Engineer: The target is an Hpt domain-containing protein from an unclassified Maricaulis.

Target sequence: MSDWTDKPEMDRTTIGVLRTAIGDVAFTEMRGKFVEDLQNLHQRYGEAVASGDTQAQRETAHALKGAAANIGLQKLAALAACLETETDLDAARAEMSSVFQSAISALEMDTA

Starting minibinder: MREEFYELLKEFLKEEGLEDEVDEVFEIAYDAYEKIKEIFGEENVDPKQFARAYVYAYYLLQLN

Here is the predicted structure of the unmutated complex.
């Protein structure tokens, strides 16, 4: 049983609170930059795996975990934590693309 | 709670390399936090998670 399996995709209270606090226009801009950041980190992690660079793998996984946690993407953050600690690593890597895509889709579907 | 929120905000700003901006950001962020507690209910708003999310949004919006 993996740590991310039972986690919700996102903490909707955190997202709703943030959107209300900064306003819809700023939130939309921030969301776009955040999605771009996540996509870059996902790509960099894959490149680190392909090159066998374990330090880059851990550093990129740590950054992904932090970014996901900052916004309340609970499932992605938990999966990224496993990537960082190399816990359930085969399962985490196998599910990474689907968990990543679901998180982005959920963020984009939360548009006012 | 004001002092506690200031230290939380400072800690997260430091993690993004923006510690020097804490005094500039604090008034706006704290006013937003107080308003958010009124709207969502104090028990539903964790000050640490709010400060974390707010600082990260602030950091992202500074990038062009």
């Amino acid at each position: 049983m993996s740590d991310w399996t039972d986690k919700p995709e996102m903490d909707r209270t955190t997202i709703g609170v943030l959107r209300t606090a900064i306003g819809d226009v700023a939130f939309t801009e921030m969301r776009g930059k955040f999605v771009e950041d996540l996509q870059n980190l996902h790509q960099r992690y894959g490149e680190a795996v392909a090159s066998g660079d374990t330090q880059a793998q851990r550093e990129t996984a740590h950054a992904l975990k932090g970014a996901a946690a900052n916004i309340g993407l609970q499932k992605l953050a938990a999966l990224a934590a496993c990537l960082e600690t190399e816990t359930d690593l085969d399962a985490a890597r196998a599910e990474m693309s689907s968990v990543f895509q679901s998180a982005i889709s959920a963020l984009e579907m939360d548009t006012a | 709670m004001r002092e506690e929120f200031y230290e939380l905000l400072k800690e997260f700003l430091k993690e993004e390399g923006l510690e020097d901006e804490v005094d500039e950001v604090f008034e706006i962020a704290y006013d937003a936090y107080e308003k958010i507690k009124e709207i969502f209910g104090e028990e539903n708003v964790d000050p640490k998670q709010f400060a974390r999310a707010y600082v990260y949004a602030y950091y992202l919006l500074q990038l062009n």

Analyst: All structures and outcomes here are computed predictions rather than measurements, so real binding may differ.

Engineer: Binder R52 touches target A69 and hydrogen-bonds to target N70, while binder L63 has a backbone hydrogen bond to target K33. What happens to binding with R52K+L63S?

Analyst: It probably stays level, so the starting design remains the incumbent. K52 still touches target N70 but loses the hydrogen bond. S63 keeps the backbone bond, which presumably doesn't need leucine's side chain. Elsewhere, binder L61 gains a backbone bond to target K33, and binder Y56 loses its bond to target D37.

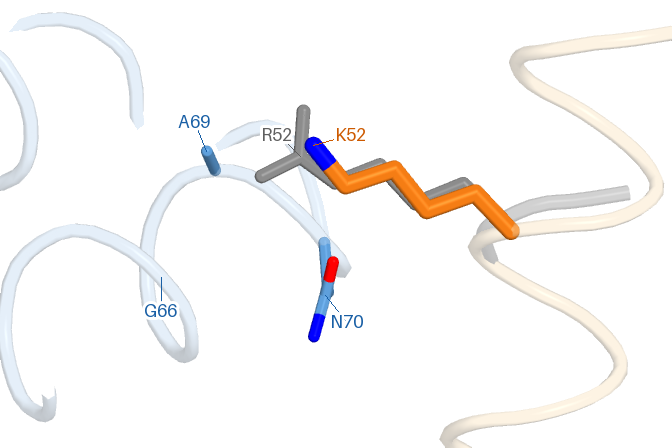
R52K beside target G66, A69 and N70, with the old side chain gray, the new one orange and target residues blue. In every panel, a dashed line is a polar contact in that particular model; some don't hold up in repeat predictions, and the text doesn't count them.

Engineer: In the binder's second helix, I36 and F40 rest against target V17 and T20, and I36 also reaches target A21. Should I36Y+F40Y bind worse than the incumbent?

Analyst: Yes, it is predicted to be worse. No reliable bound arrangement emerges, so the new contacts are unknown. The tyrosines may be too bulky or polar for this patch of small side chains.

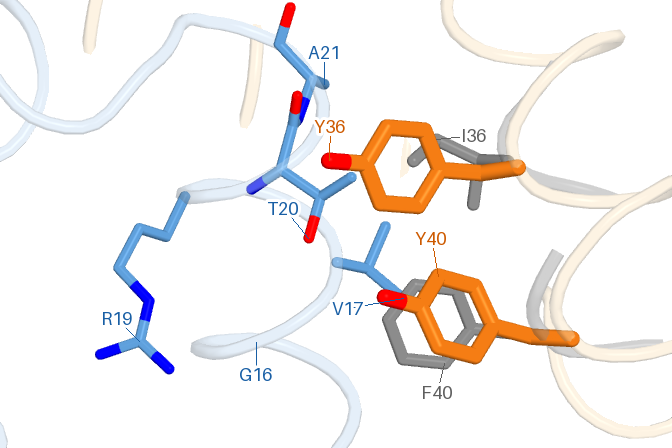
I36Y+F40Y laid onto the earlier design's pose, near target G16, V17, R19, T20 and A21.

Engineer: Binder A32 grazes target A21, and L61, in the binder's third helix, lies against target E29 and M30. Can A32G+L61K out-bind the incumbent?

Analyst: No, it is expected to fall short, and its placement is uncertain. Lysine might seem suited to target E29, but its charge may sit poorly against target M30. Glycine could also loosen the helix, and this trial can't separate the two.

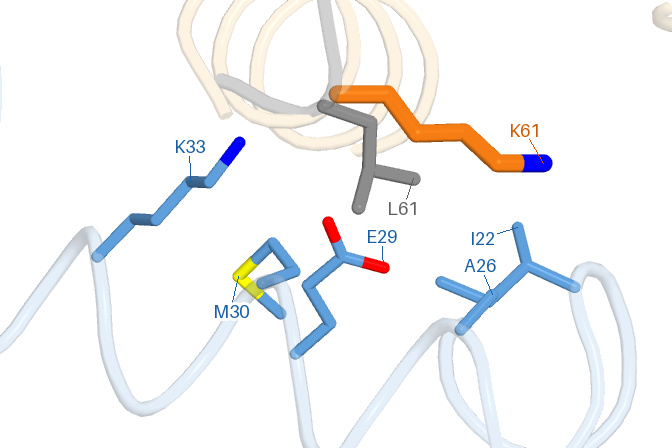
L61K laid onto the earlier design's pose, near target A26, E29 and M30.

Engineer: Binder F40 covers target V17 and T20, and binder L61 meets target E29 and M30. Good or bad for binding: F40L+L61I?

Analyst: Bad, by the prediction, with no dependable docking. Both replacements are hydrophobic, so shape may matter: leucine lacks the broad ring, and isoleucine branches closer to the backbone.

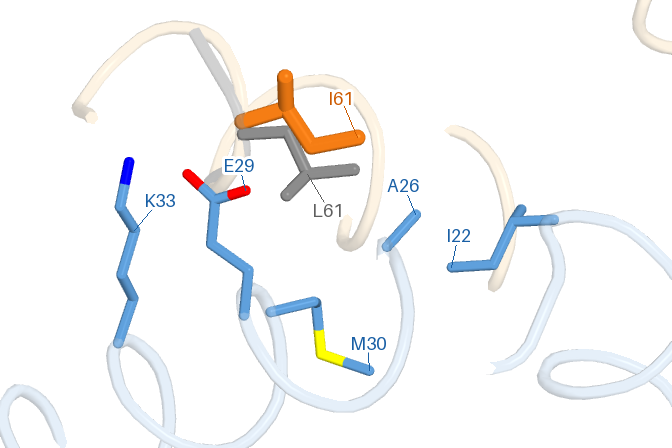
L61I laid onto the earlier design's pose, near target A26, E29 and M30.

Engineer: Binder P47, in the third helix, has no lasting target contact, and binder L63, in the tail, has its backbone bond to target K33. Is binding better after P47M+L63R, or not?

Analyst: Better, yes, as modelled, and this becomes the incumbent. R63 keeps the backbone bond and adds a salt bridge to target D37, while M47 forms no stable contact. Binder Y56 loses its hydrogen bond to that aspartate, and binder L61 now reaches target A26. The charge pairing is a plausible reason, though neither mutation is tested alone.

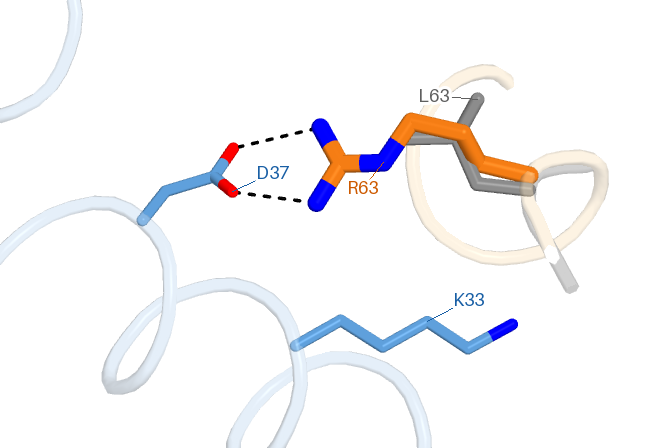
L63R beside target K33 and D37.

Engineer: Next is A32G+I36A+R52K. Binder A32 brushes target A21, binder I36 contacts target V17, T20 and A21, and binder R52 meets target A69 and N70. What happens to binding?

Analyst: It probably improves, and all three mutations carry forward. G32 still skims target A21, A36 touches only target V17, and K52 hydrogen-bonds to target N70. Binder K35, V45 and Y54 gain contact with target T20, V17 and A21, respectively, while binder F40 draws away from target T20 and binder A53 from target L18. Smaller side chains may let the helices settle differently. A32G also appeared in the losing pair with L61K, which casts more suspicion on that lysine.

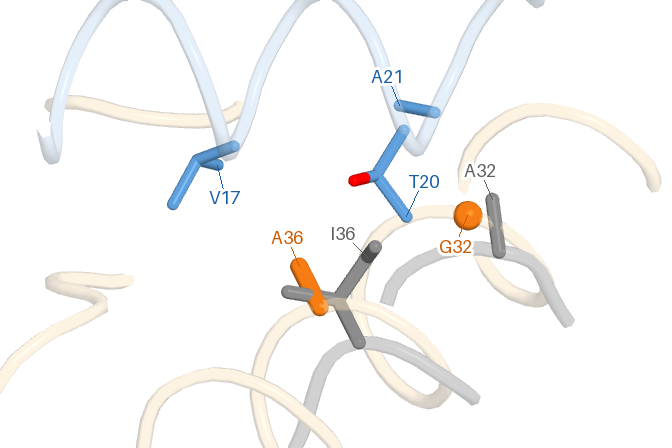
I36A+A32G beside target V17, T20 and A21.

Engineer: Binder I39 only grazes target T20. Binder L60, in the third helix, nestles against target M30, K33 and F34, with a backbone bond to that lysine. Should I39H+L60W bind worse than the incumbent?

Analyst: Yes, far worse in the prediction, with no trustworthy bound structure. Tryptophan may be too large for the space leucine fills, though the histidine could contribute.

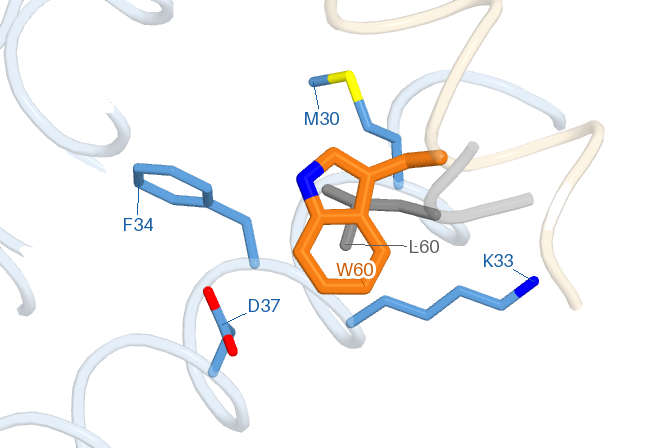
L60W beside target M30, K33, F34 and D37.

Engineer: Binder F40 now lies on target G16 and V17, and binder L60 on target M30, K33 and F34. Can F40Y+L60P out-bind the incumbent?

Analyst: No, it is predicted to fall far short, and it can't be placed with confidence. Proline lacks the backbone NH that a helix needs, so it probably distorts the third helix as well as removing leucine's contacts. The tyrosine's hydroxyl may add a cost.

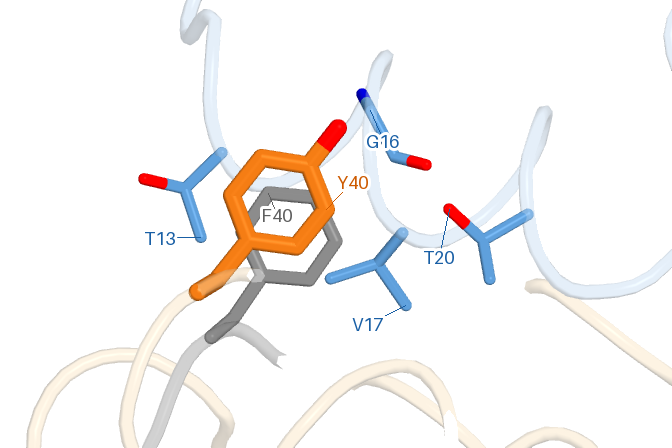
F40Y beside target T13, G16, V17 and T20.

Engineer: V45, in a binder loop, touches target V17. Binder L60 and L61 together cover target A26, E29, M30, K33 and F34. Good or bad for binding: V45A+L60D+L61P?

Analyst: Very bad, as computed, and the new contacts are unresolved. Aspartate would put a charge against hydrophobic side chains, proline could break the helix, and alanine may not reach the target.

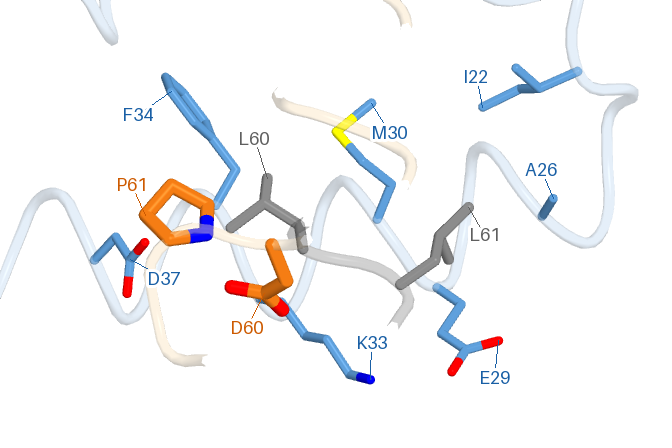
L60D+L61P laid onto the earlier design's pose, near target A26, E29, M30, K33 and F34.

Engineer: Binder Y56 sits against target F34, A67, N70 and I71, a helical turn from binder L60 on target M30, K33 and F34. Is binding better after Y56H+L60V, or not?

Analyst: It's not; the prediction is worse. H56 keeps target F34 and A67 and hydrogen-bonds to target N70, but loses target I71. V60 loses target M30 and the backbone bond to target K33, and binder L61 slips off target A26. The smaller side chains seem to underfill this largely hydrophobic surface.

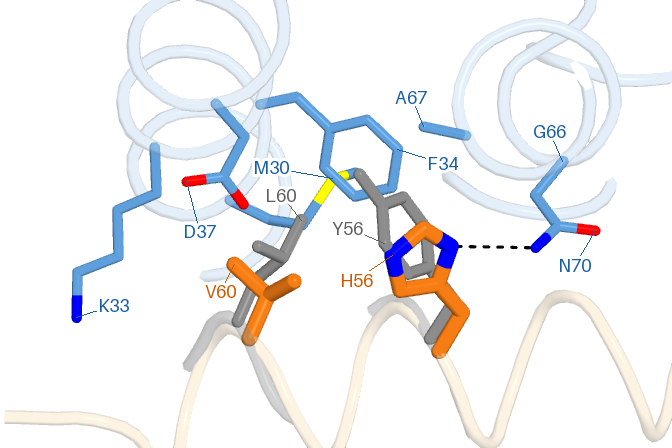
Y56H+L60V beside target M30, K33, F34, A67 and N70.

Engineer: Binder Y56 spans target F34, A67, N70 and I71, and binder A57 touches target L18. What happens to binding with Y56E+A57M?

Analyst: It probably deteriorates sharply, and no convincing complex forms. Glutamate likely pays for bringing a charge where an aromatic ring lay, and methionine may crowd the space around alanine.

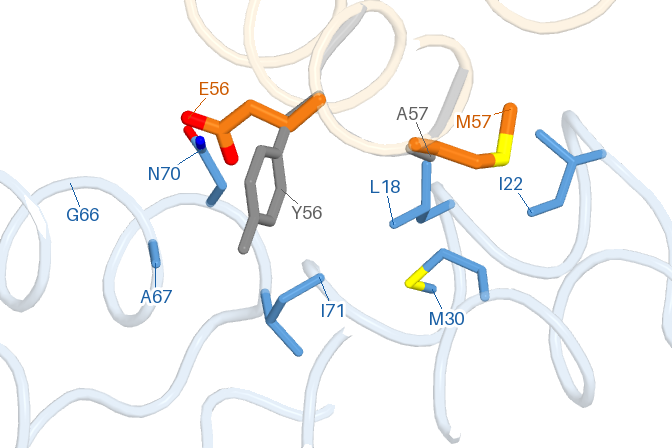
Y56E+A57M laid onto the earlier design's pose, near target L18, M30, A67, N70 and I71.

Engineer: Binder L60 contacts target M30, K33 and F34, while binder R63 bonds to target K33 and pairs with target D37. Should L60V+R63T bind worse than the incumbent?

Analyst: Yes, it is expected to be much worse, with its position on the target unclear. Threonine can't form the salt bridge. L60V cost less when paired with Y56H, which hints that the arginine matters, without isolating its effect.

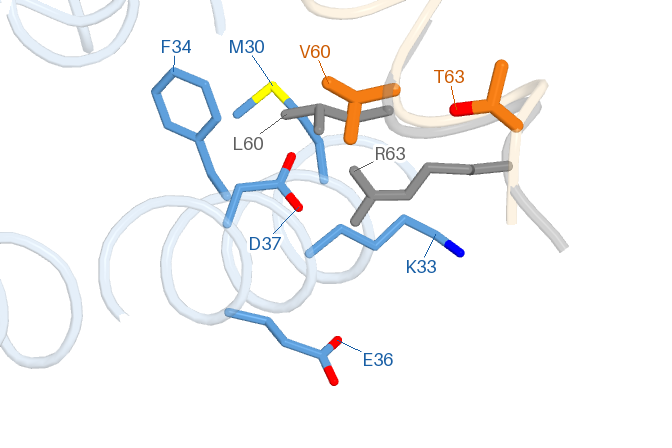
L60V+R63T beside target M30, K33, F34, E36 and D37.

Engineer: Binder F50, in the third helix, rests on target V17 and A21, and binder L60 on target M30, K33 and F34. Can F50V+L60E out-bind the incumbent?

Analyst: No, modelled binding falls far short, and no reliable contacts can be read. Valine may leave a gap where the ring was. Glutamate probably suits target M30 and F34 poorly, despite the lysine nearby.

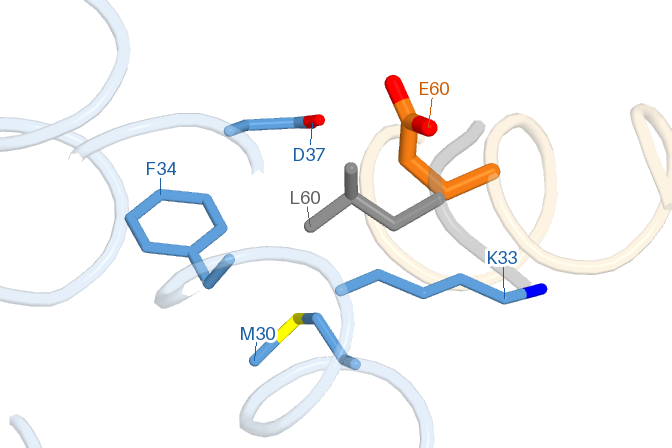
L60E beside target M30, K33, F34 and D37.

Engineer: Binder I39 just brushes target T20, and binder A57 meets target L18. Good or bad for binding: I39G+A57L?

Analyst: Very bad, according to the prediction. G39 has no lasting contact, while L57 touches target L18 and M30. Binder A53 regains target L18, binder Y56 trades target I71 for a hydrogen bond to target D37, and binder K35 loses target T20. These contacts don't explain so large a drop. Leucine may wedge the surfaces apart, or glycine may weaken the second helix here.

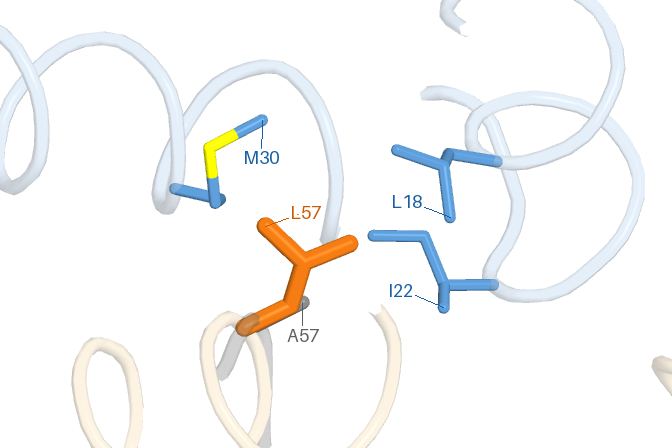
A57L beside target L18, I22 and M30.

Engineer: Binder E16 and E21, in the first and second helices, have no persistent contact with the target. Is binding better after E16Y+E21H, or not?

Analyst: Better, yes, in the prediction, making this the new incumbent. Neither new residue engages the target consistently, so contacts don't explain the gain. An effect on the binder's fold or overall charge is only a guess.

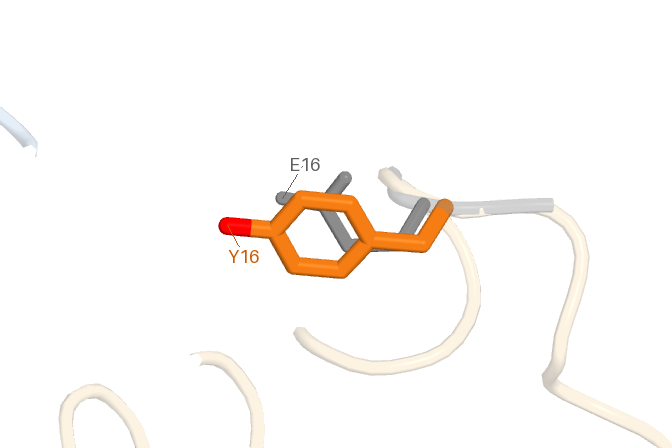
E16Y, with no target residue close enough to be drawn.

Engineer: Binder K37 makes no regular target contact, binder I39 grazes target T20, and binder A53 lightly touches target L18 and N70. What happens to binding with K37M+I39V+A53S?

Analyst: It probably deteriorates, so the incumbent stays. M37 and V39 change little at the interface. S53 presses on target L18 and hydrogen-bonds to the backbone of target N70. However, binder Q49 loses its hydrogen bond to target T14, and binder Y54 and L61 lose target A21 and A26, respectively. The new bond may come at the expense of the wider fit.

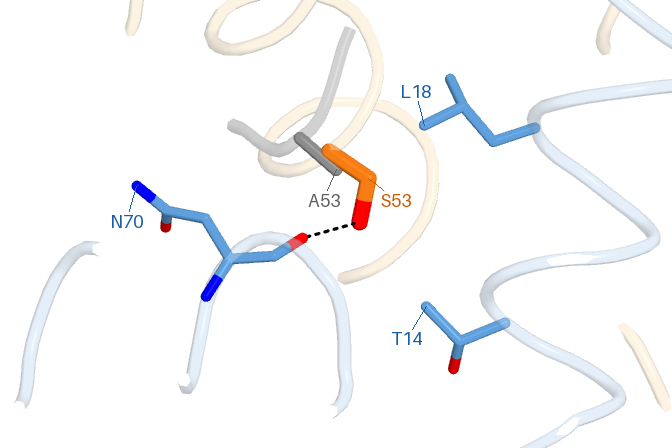
A53S beside target T14, L18 and N70.

Engineer: Which design is best overall?

Analyst: The one carrying E16Y+E21H+A32G+I36A+P47M+R52K+L63R. It is predicted to bind far better than the start, with a confidently modelled interface.

Final sequence: MREEFYELLKEFLKEYGLEDHVDEVFEIAYDGYEKAKEIFGEENVDMKQFAKAYVYAYYLLQRN

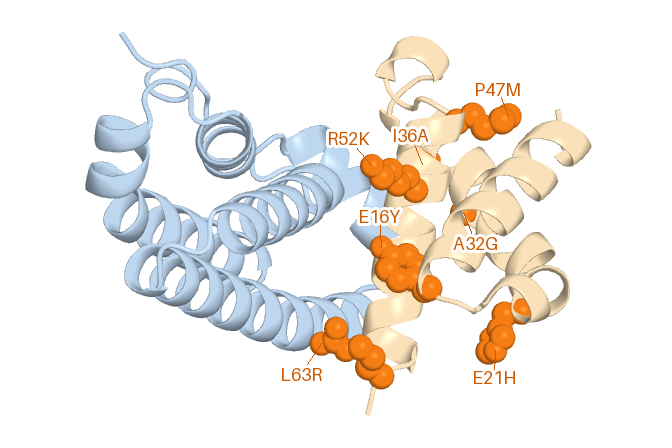
The whole final complex, with the target pale blue, the binder pale orange and side chains that differ from the start as orange spheres.

Engineer: What does this target want from a binder?

Analyst: The predictions favor a closely fitted, mostly hydrophobic face on the binder's third helix. That means aromatic F50 and Y54 over target V17, A21 and I22, Y56 against target F34, A67, N70 and I71, and a small A57 at target L18. Leucines at binder positions 60 and 61 cover the surface around target M30. Polar contacts flank this face, with binder Q49 bonding to target T14 and a positive residue, binder R63, pairing with target D37.

On the second helix they favor small residues at 32 and 36 and phenylalanine at 40, with binder K35 and the loop's V45 helping to cover target T20 and V17. Positions outside the interface, such as binder 16 and 21, may also help.

They argue against proline or acidic residues in the hydrophobic face, larger side chains at 57, and shrinking the aromatics. Every variant that replaces binder L60 or L61 is predicted to bind worse. The mutations all come in combinations, though, so each single-position preference remains an inference.